User: A methionine sits among other greasy side chains on a helical surface of this target, a DUF429 domain-containing protein from Thermoprotei. How does a nanobody meet it?

Target: MEKAYVGIDLAANPKRCTGYAVITCGSRCILSLAKCLYSDDDIIAAVYDLKRCGRLVIALDAPFKISNGMRDVDRKMVSMGLKVLPPGFKHMRSLTLRAVKLVRMLNSLDIVDIYETHPRSALLNSGCNNIDELLMKFSISLGSYSLDNLTKDVRDAIIASIVSYCIDLKCCLKVEGSEGAIWLLDRVCKA

Starting nanobody: EVQLQESGGGLVQAGGSLRLSCAASGSIGDILVAGWYRQAPGKQREVVAVIFGPDFTIYVDSVKGRFTISRDNAKNTVYLQMNSLKPEDTAVYYCNVVYDLLTLKEEWGKGTLVTVSS

The two are predicted to dock like this:
Amino acid sequence: MEKAYVGIDLAANPKRCTGYAVITCGSRCILSLAKCLYSDDDIIAAVYDLKRCGRLVIALDAPFKISNGMRDVDRKMVSMGLKVLPPGFKHMRSLTLRAVKLVRMLNSLDIVDIYETHPRSALLNSGCNNIDELLMKFSISLGSYSLDNLTKDVRDAIIASIVSYCIDLKCCLKVEGSEGAIWLLDRVCKA
Amino acid sequence: EVQLQESGGGLVQAGGSLRLSCAASGSIGDILVAGWYRQAPGKQREVVAVIFGPDFTIYVDSVKGRFTISRDNAKNTVYLQMNSLKPEDTAVYYCNVVYDLLTLKEEWGKGTLVTVSS
Repeated sequence: MEKAYVGIDLAANPKRCTGYAVITCGSRCILSLAKCLYSDDDIIAAVYDLKRCGRLVIALDAPFKISNGMRDVDRKMVSMGLKVLPPGFKHMRSLTLRAVKLVRMLNSLDIVDIYETHPRSALLNSGCNNIDELLMKFSISLGSYSLDNLTKDVRDAIIASIVSYCIDLKCCLKVEGSEGAIWLLDRVCKA
Repeated sequence: EVQLQESGGGLVQAGGSLRLSCAASGSIGDILVAGWYRQAPGKQREVVAVIFGPDFTIYVDSVKGRFTISRDNAKNTVYLQMNSLKPEDTAVYYCNVVYDLLTLKEEWGKGTLVTVSS
């Protein structure tokens, strides 16, 4: 059975691109989808299209629990030198509200496990200079995709999908606080 | 506090039809998502059909074209029309609703048994 690992770089506004990326692994791993999605319905449909891959791991670039101001985990990220915006900031509040609803809708499909990530911080902590180096370290083929032709949102979703892959293979760095965790990548490249 | 009650289950011969209803005991306001799930003896619960908002629906492949999920906001009720029933549809069917867009409360029904005889 082919496994699938989903990365989502959620936009607060559904009129803006949400990055959506899928890594599929059979005998080898390949970036099988990388695109913009917009509506929650389109995101739900895209995730459900993967149902043949069994239970799915999804790494989501958004907080999806409501909190007042900076979370414990946000402070830990800052102390590690990783730049995050707390969910209480105005536009982060909109993002979090969308994410909370989207996560509840995706969970109703009963085929997903959803984790919070921060793709820029994941890449930085990995020590890799770019997505190409990350993909090489994890032996993930780009297939027919060219990273230069993809938007930043879609490239961030690709990083999130690599985090998703690492959650299943236990090669992640988990930044854990009292209110939840943010999943990053272990250092796989030299500084 | 909202409670969900399923009805419409029972015994039916293969090829027959049933309509399940899931009625809420109070006002549920805006529904984010509602769904029907089933659990056959010795199996894990599985999704059957899900409705997001007013009309976006998803069905498990084995019921596509045979089952229809719908909702009636005026009656605070979610429905599952089950046509062309097969013995493998035999299960306890559960309703689930996520509602109240501010608090996103989730409620499960107690289940209704559907038995399809061959």

Model: Every structure and outcome here is a model's prediction, plausible but untested by experiment. Numbering runs sequentially along each chain, not by an antibody scheme, and substitutions always refer to the binder.

The methionine is target M105, which forms a hydrophobic patch with I44, Y48 and L109. The binder covers it with L32 from CDR1 and F52, F56 and I58 from CDR2. At the charged rim, binder D61 pairs with target K51, and binder E106 with target R104.

User: What does L32A+F56L+L101Y+L104Y do?

Model: This mutant ranks far worse than the start, which stays in place. Originally, binder L32 rests on target K101 and M105, F56 on target D41 and I44, and L104 on target V100, K101 and R104, while binder L101 makes little contact. The mutant has no reliable pose, so the cause is unclear.

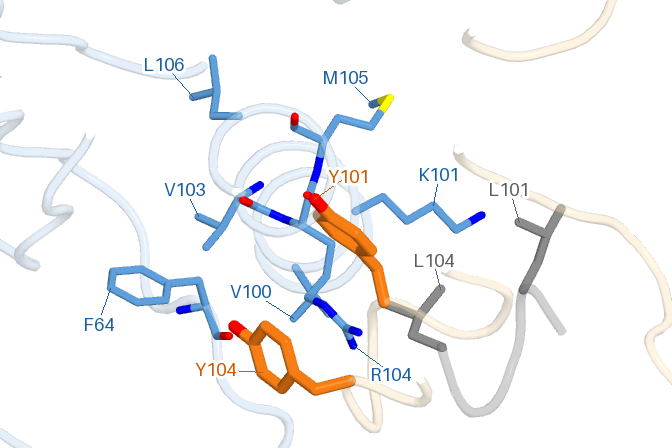
L104Y and L101Y laid onto the earlier pose near target V100, K101 and R104, with old side chains gray, new ones orange and target residues blue. Here and below, any dashes link polar atoms that lie close in one sampled model; the text counts only contacts that most of the models share.

User: What about E106S?

Model: It is expected to help, and becomes the best design so far. The glutamate's salt bridge to target R104 gives way to a glancing touch from serine. Exposed salt bridges often contribute little because water competes for both charges, but the contacts alone do not explain the gain.

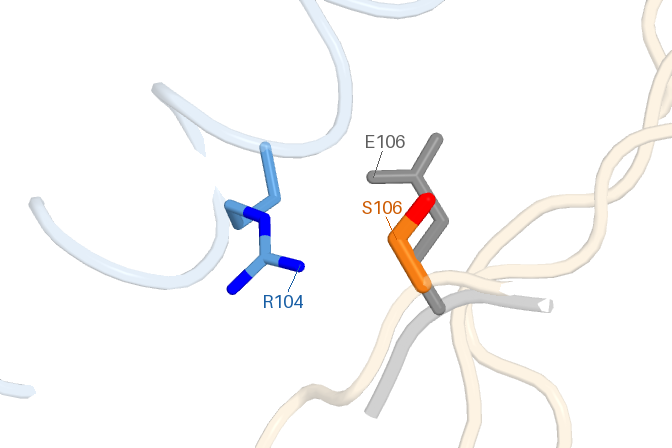
E106S beside target R104.

User: And D55G+F56L+I58V+K105R on top of that?

Model: The modelled interface deteriorates, so these are dropped. Binder I58 spans target I44, Y48 and L109, whereas the shorter valine reaches only Y48. That may outweigh a new salt bridge from binder D61 to target R52. L56 keeps the phenylalanine's partners, and binder positions 55 and 105 remain peripheral.

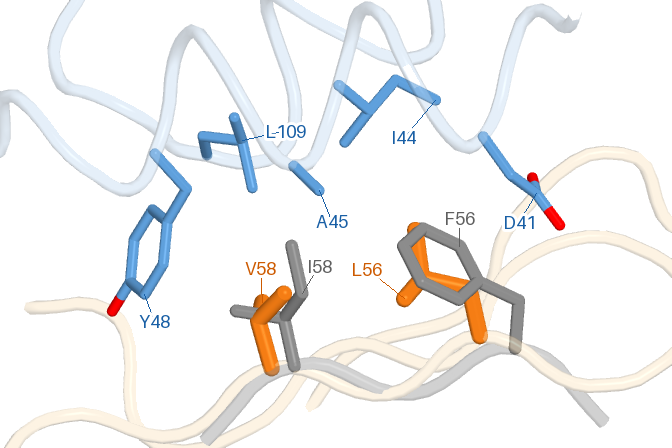
F56L and I58V with target D41, I44, Y48 and L109.

User: How does F52Y fare?

Model: By the model, this mutant is much less likely to bind, and it is set aside. Binder F52 lies against target I44, M105 and L109, but with tyrosine no dependable pose emerges. The added hydroxyl may be hard to accommodate in this version of the loop.

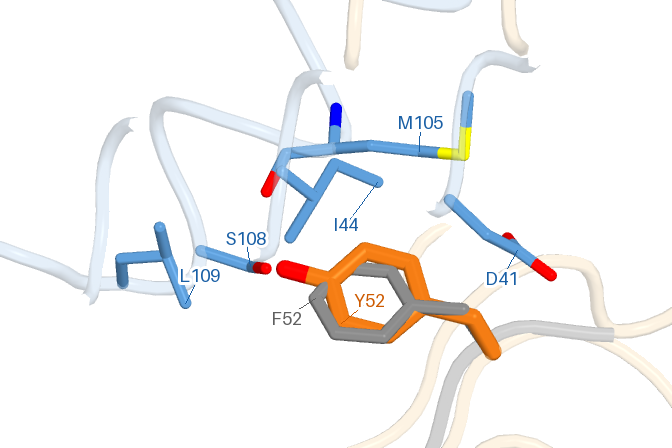
F52Y laid onto the earlier pose near target I44, M105, S108 and L109.

User: What happens with V50I+F56L+I58L+L104Q?

Model: It ranks far below the best design so far, still the E106S mutant. Binder I50 now reaches target L109, but L58 lets go of that residue and I44. Binder Q104 keeps the backbone hydrogen bond to target R104 while losing the leucine's packing. Thinner hydrophobic coverage is a plausible cause, despite a new salt bridge from binder D100 to target K101.

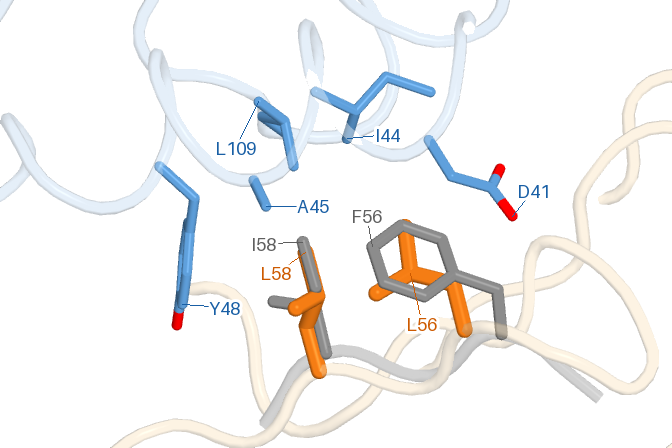
F56L and I58L with target D41, I44, Y48 and L109.

User: And D30E+F56L+I58V+L101N?

Model: These are expected to hurt badly and are not kept. Binder V58 again holds only target Y48, and although the bridge from binder D100 to target K101 forms, the one from binder D61 to target K51 breaks. Neither E30 nor N101 of the binder makes lasting contact. Reduced reach at position 58 is a recurring suspect, though never isolated.

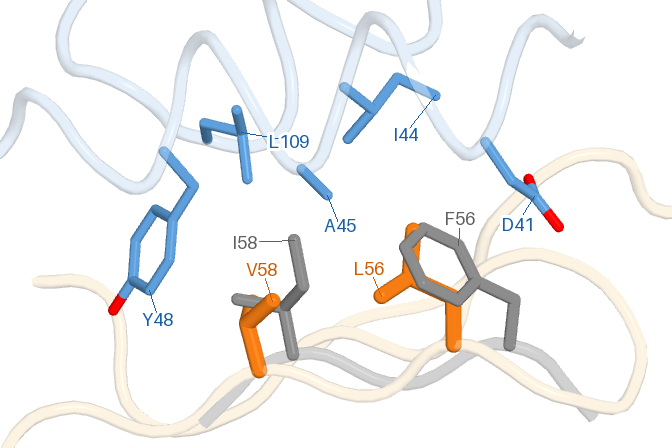
F56L and I58V beside target I44, A45, Y48 and L109.

User: What comes of V33L+F56L?

Model: The pair is predicted to be strongly deleterious and is discarded. Binder V33 nestles against target M105 and S108, and the mutant cannot be placed with confidence. Since L56 retains its contacts in several other mutants, crowding by the larger residue at 33 seems the likelier cause.

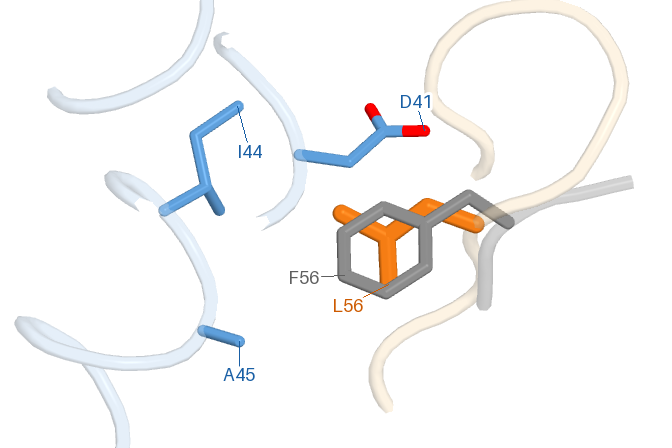
F56L near target D41, I44 and A45.

User: What about P54G+F56L+T103G+K105G?

Model: The modelled interface improves, making this the best design so far. Binder L56 covers target D41 and I44 as phenylalanine does, and G54 now grazes D41. In CDR3, the glycines replace residues that only skim target R104. Binder D100 gains a salt bridge to target K101, while binder L104 loses its packing against target V100 and its backbone hydrogen bond. Glycine may let both loops settle differently, but no single substitution can take the credit.

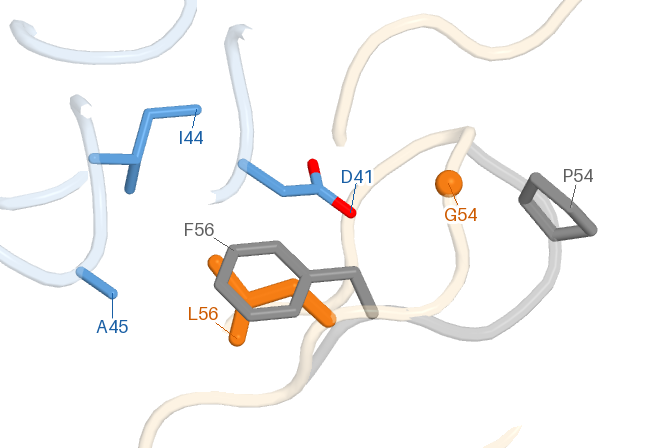
F56L and P54G with target D41, I44 and A45.

User: From there, what does L32F+G105A do?

Model: It ranks worse, so both are left behind. Binder F32 touches target K101 and M105, where leucine in this design touches only K101. However, binder V98 leaves target R104, and binder D100 loses its salt bridge. Alanine, like glycine, hardly meets R104. Either the bulkier ring or the stiffer backbone could be displacing CDR3.

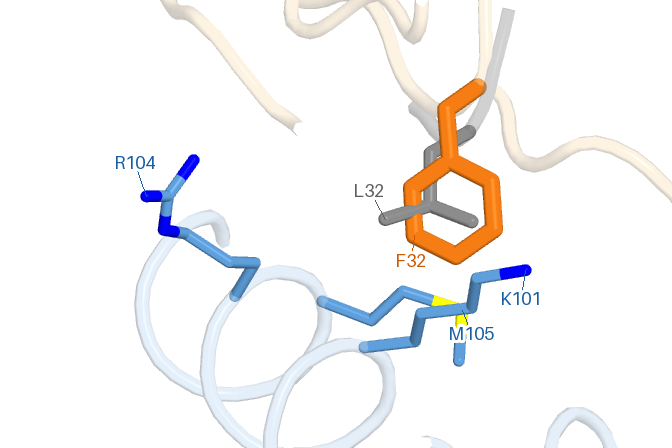
L32F with target K101, R104 and M105.

User: And V98L alone?

Model: The model makes binding much less likely, so valine stays. Both side chains lie against target R104, and binder L56 even gains contact with target A45, so the contacts do not account for the drop. Perhaps the compact, beta-branched valine better supports the base of CDR3.

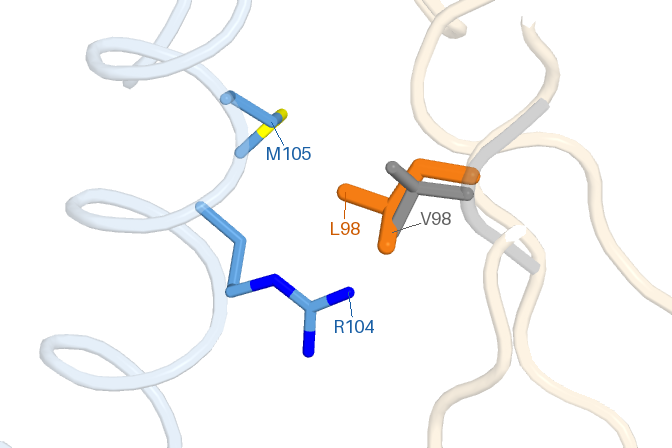
V98L with target R104 and M105.

User: How does F52L+L56I+L104Y+G105T turn out?

Model: It ranks far worse and is dropped. Binder F52 and L56 normally cover target D41, I44, M105 and L109 between them, while binder positions 104 and 105 touch only lightly. Removing the central ring could be costly, but with no trustworthy pose this remains a guess.

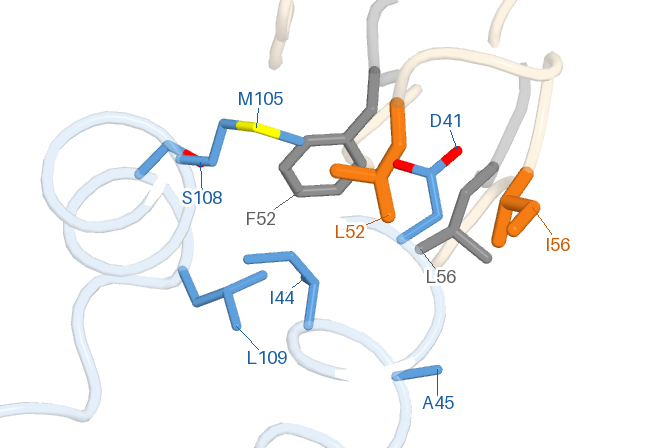
F52L and L56I near target D41, I44, M105 and L109.

User: What about F52Y+D55G?

Model: This pair is predicted to be beneficial and gives the best design so far. Binder Y52 keeps target I44 and M105, gives up L109, and hydrogen bonds to target S108 and the M105 backbone. Binder G55 only brushes target D41, as the aspartate does, but removes a nearby like charge. Binder L56 adds a backbone hydrogen bond to D41 and contact with target A45.

F52Y alone ranks far worse in the earlier design, so context matters. A loop with G54, G55 and L56 may be flexible enough to bring the hydroxyl to its partners.

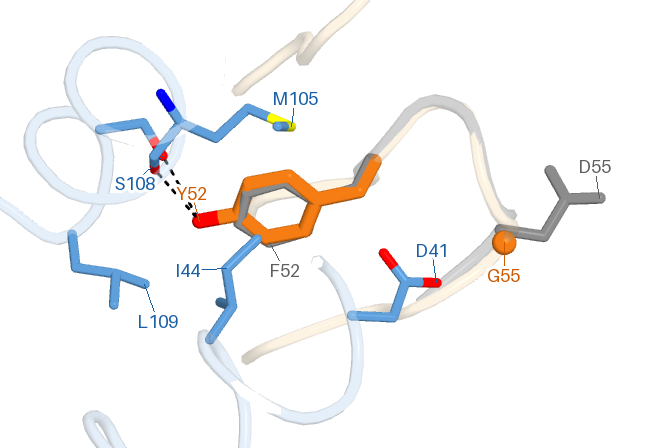
F52Y and D55G with target D41, I44, M105 and S108.

User: What follows from L32P+G54S+Y59F+D100L?

Model: The modelled interface deteriorates, and none is carried forward. Binder P32 loses target M105, and L100 cannot replace the aspartate's salt bridge to target K101. Binder S54 hydrogen bonds to target D41, but L56 loses its own bond there and its contact with A45. Binder F59 preserves a backbone bond to target Y48, while binder K64 comes close to the like-charged target K51. Several small losses probably add up.

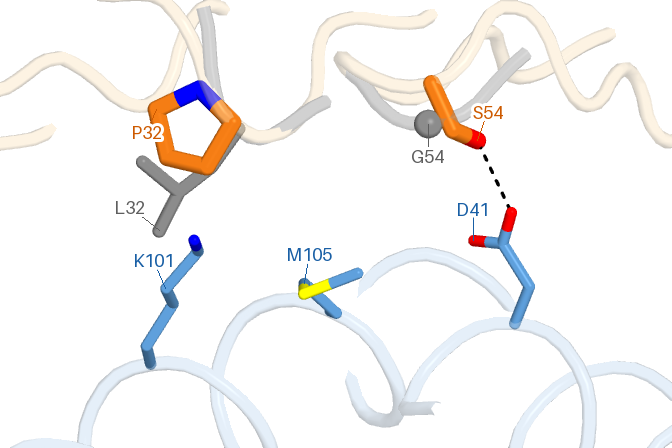
L32P and G54S with target D41, K101 and M105.

User: And L32R?

Model: It is expected to hurt severely, so leucine remains. Arginine gives up target M105 and brings a positive charge next to target K101, where repulsion is likely. Binder V33 also loses M105, V98 loses target R104, and L56 loses its hydrogen bond. A new salt bridge from binder R45 to target D110 apparently cannot compensate.

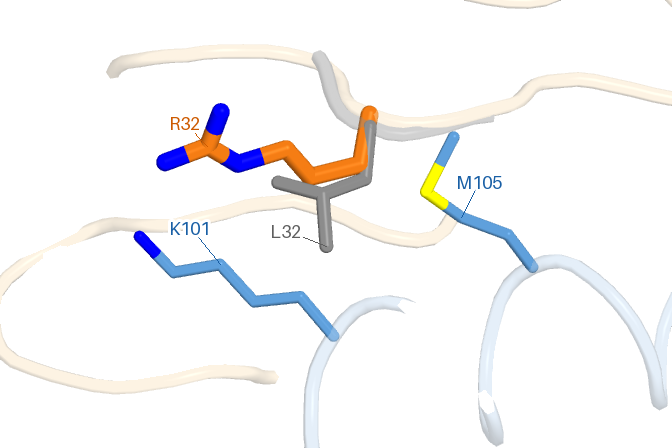
L32R with target K101 and M105.

User: What does Y59F do by itself?

Model: It is predicted to be neutral, and the best design so far is unchanged. Binder residue 59 hydrogen bonds to target Y48 through its backbone, which phenylalanine does equally well, so the hydroxyl appears dispensable.

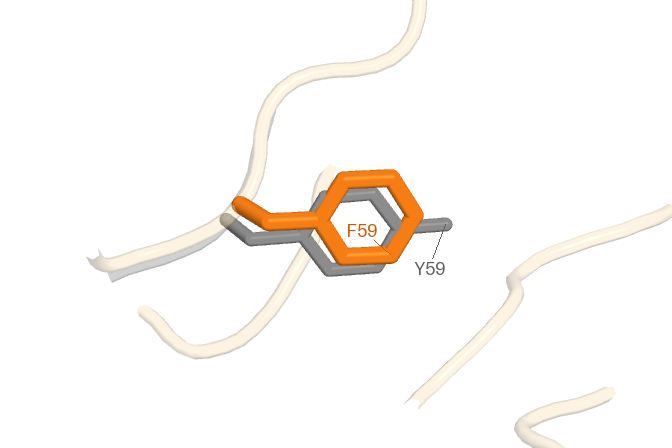
Y59F, with no target residue close enough to be drawn.

User: How about Y52P+G54S+L56M+L104F?

Model: The mutant is far less likely to bind, by the model, and is not kept. Binder P52 lacks the tyrosine's hydrogen bonds and trades target I44 for K101, which S54 also reaches, while M56 loses target A45. The whole pose shifts: binder F104 extends to target I66 and L97, and binder V33 and Y37 leave target S108. Losing the aromatic anchor plausibly lets the nanobody slide.

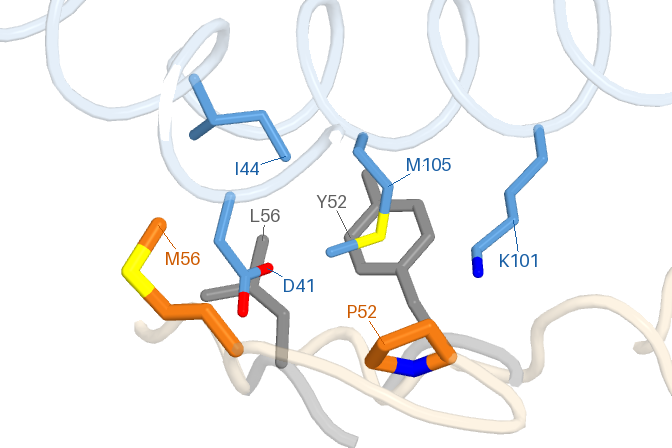
Y52P and L56M near target D41, I44, K101 and M105, with the old binder laid onto the new pose.

User: And Y52F+I58V+V98L+L101N?

Model: This ranks much worse and is also dropped. Binder F52 regains target L109 but forfeits the hydrogen bonds to M105 and S108. Binder V58 and L98 keep their predecessors' partners, and binder position 101 stays out of contact. The missing bonds may matter, although V98L, strongly deleterious alone in an earlier prediction, could explain much of the fall.

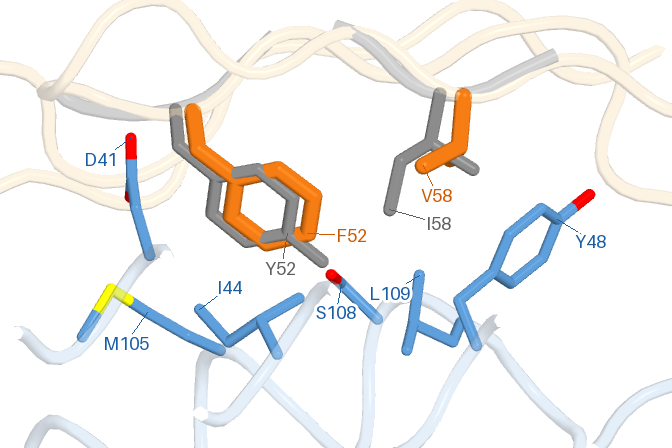
Y52F and I58V with target I44, Y48, M105, S108 and L109.

User: Which design comes out best overall?

Model: The one carrying F52Y+P54G+D55G+F56L+T103G+K105G+E106S. It ranks far better than the start, with a confidently predicted interface.

Final nanobody: EVQLQESGGGLVQAGGSLRLSCAASGSIGDILVAGWYRQAPGKQREVVAVIYGGGLTIYVDSVKGRFTISRDNAKNTVYLQMNSLKPEDTAVYYCNVVYDLLGLGSEWGKGTLVTVSS

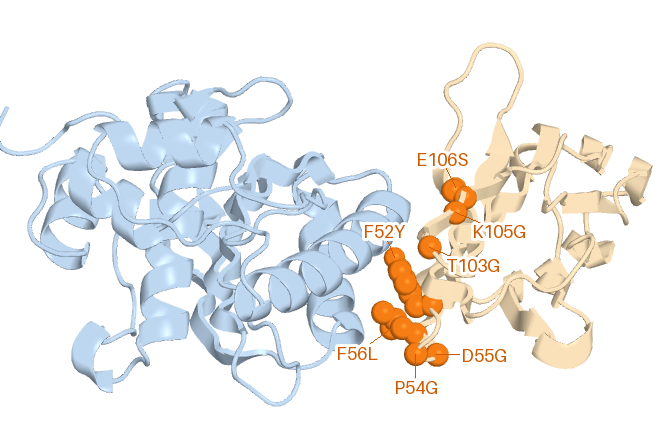
The final complex, with the target pale blue, the binder pale orange and side chains that differ from the start as orange spheres.

User: So what does this target want from a binder?

Model: The predictions favor close hydrophobic coverage of target I44, Y48, M105 and L109. An aromatic residue at binder position 52 sits at the center, with tyrosine hydrogen bonding to target M105 and S108 in a loop that carries glycines at 54 and 55. Around it, they favor binder L32, V33, L56 and I58, with compact V98 against target R104.

At the rim, the favored design pairs acidic binder D61 and D100 with target K51 and K101, and binder Y37 bonds to the target S108 backbone. Binder position 59 accepts either tyrosine or phenylalanine, and serine is preferred to glutamate at 106.

The predictions argue against positive charge at binder position 32 and against leucine at 98. Less certainly, because these substitutions come in groups, they also disfavor enlarging V33, replacing I58 or removing the ring at 52.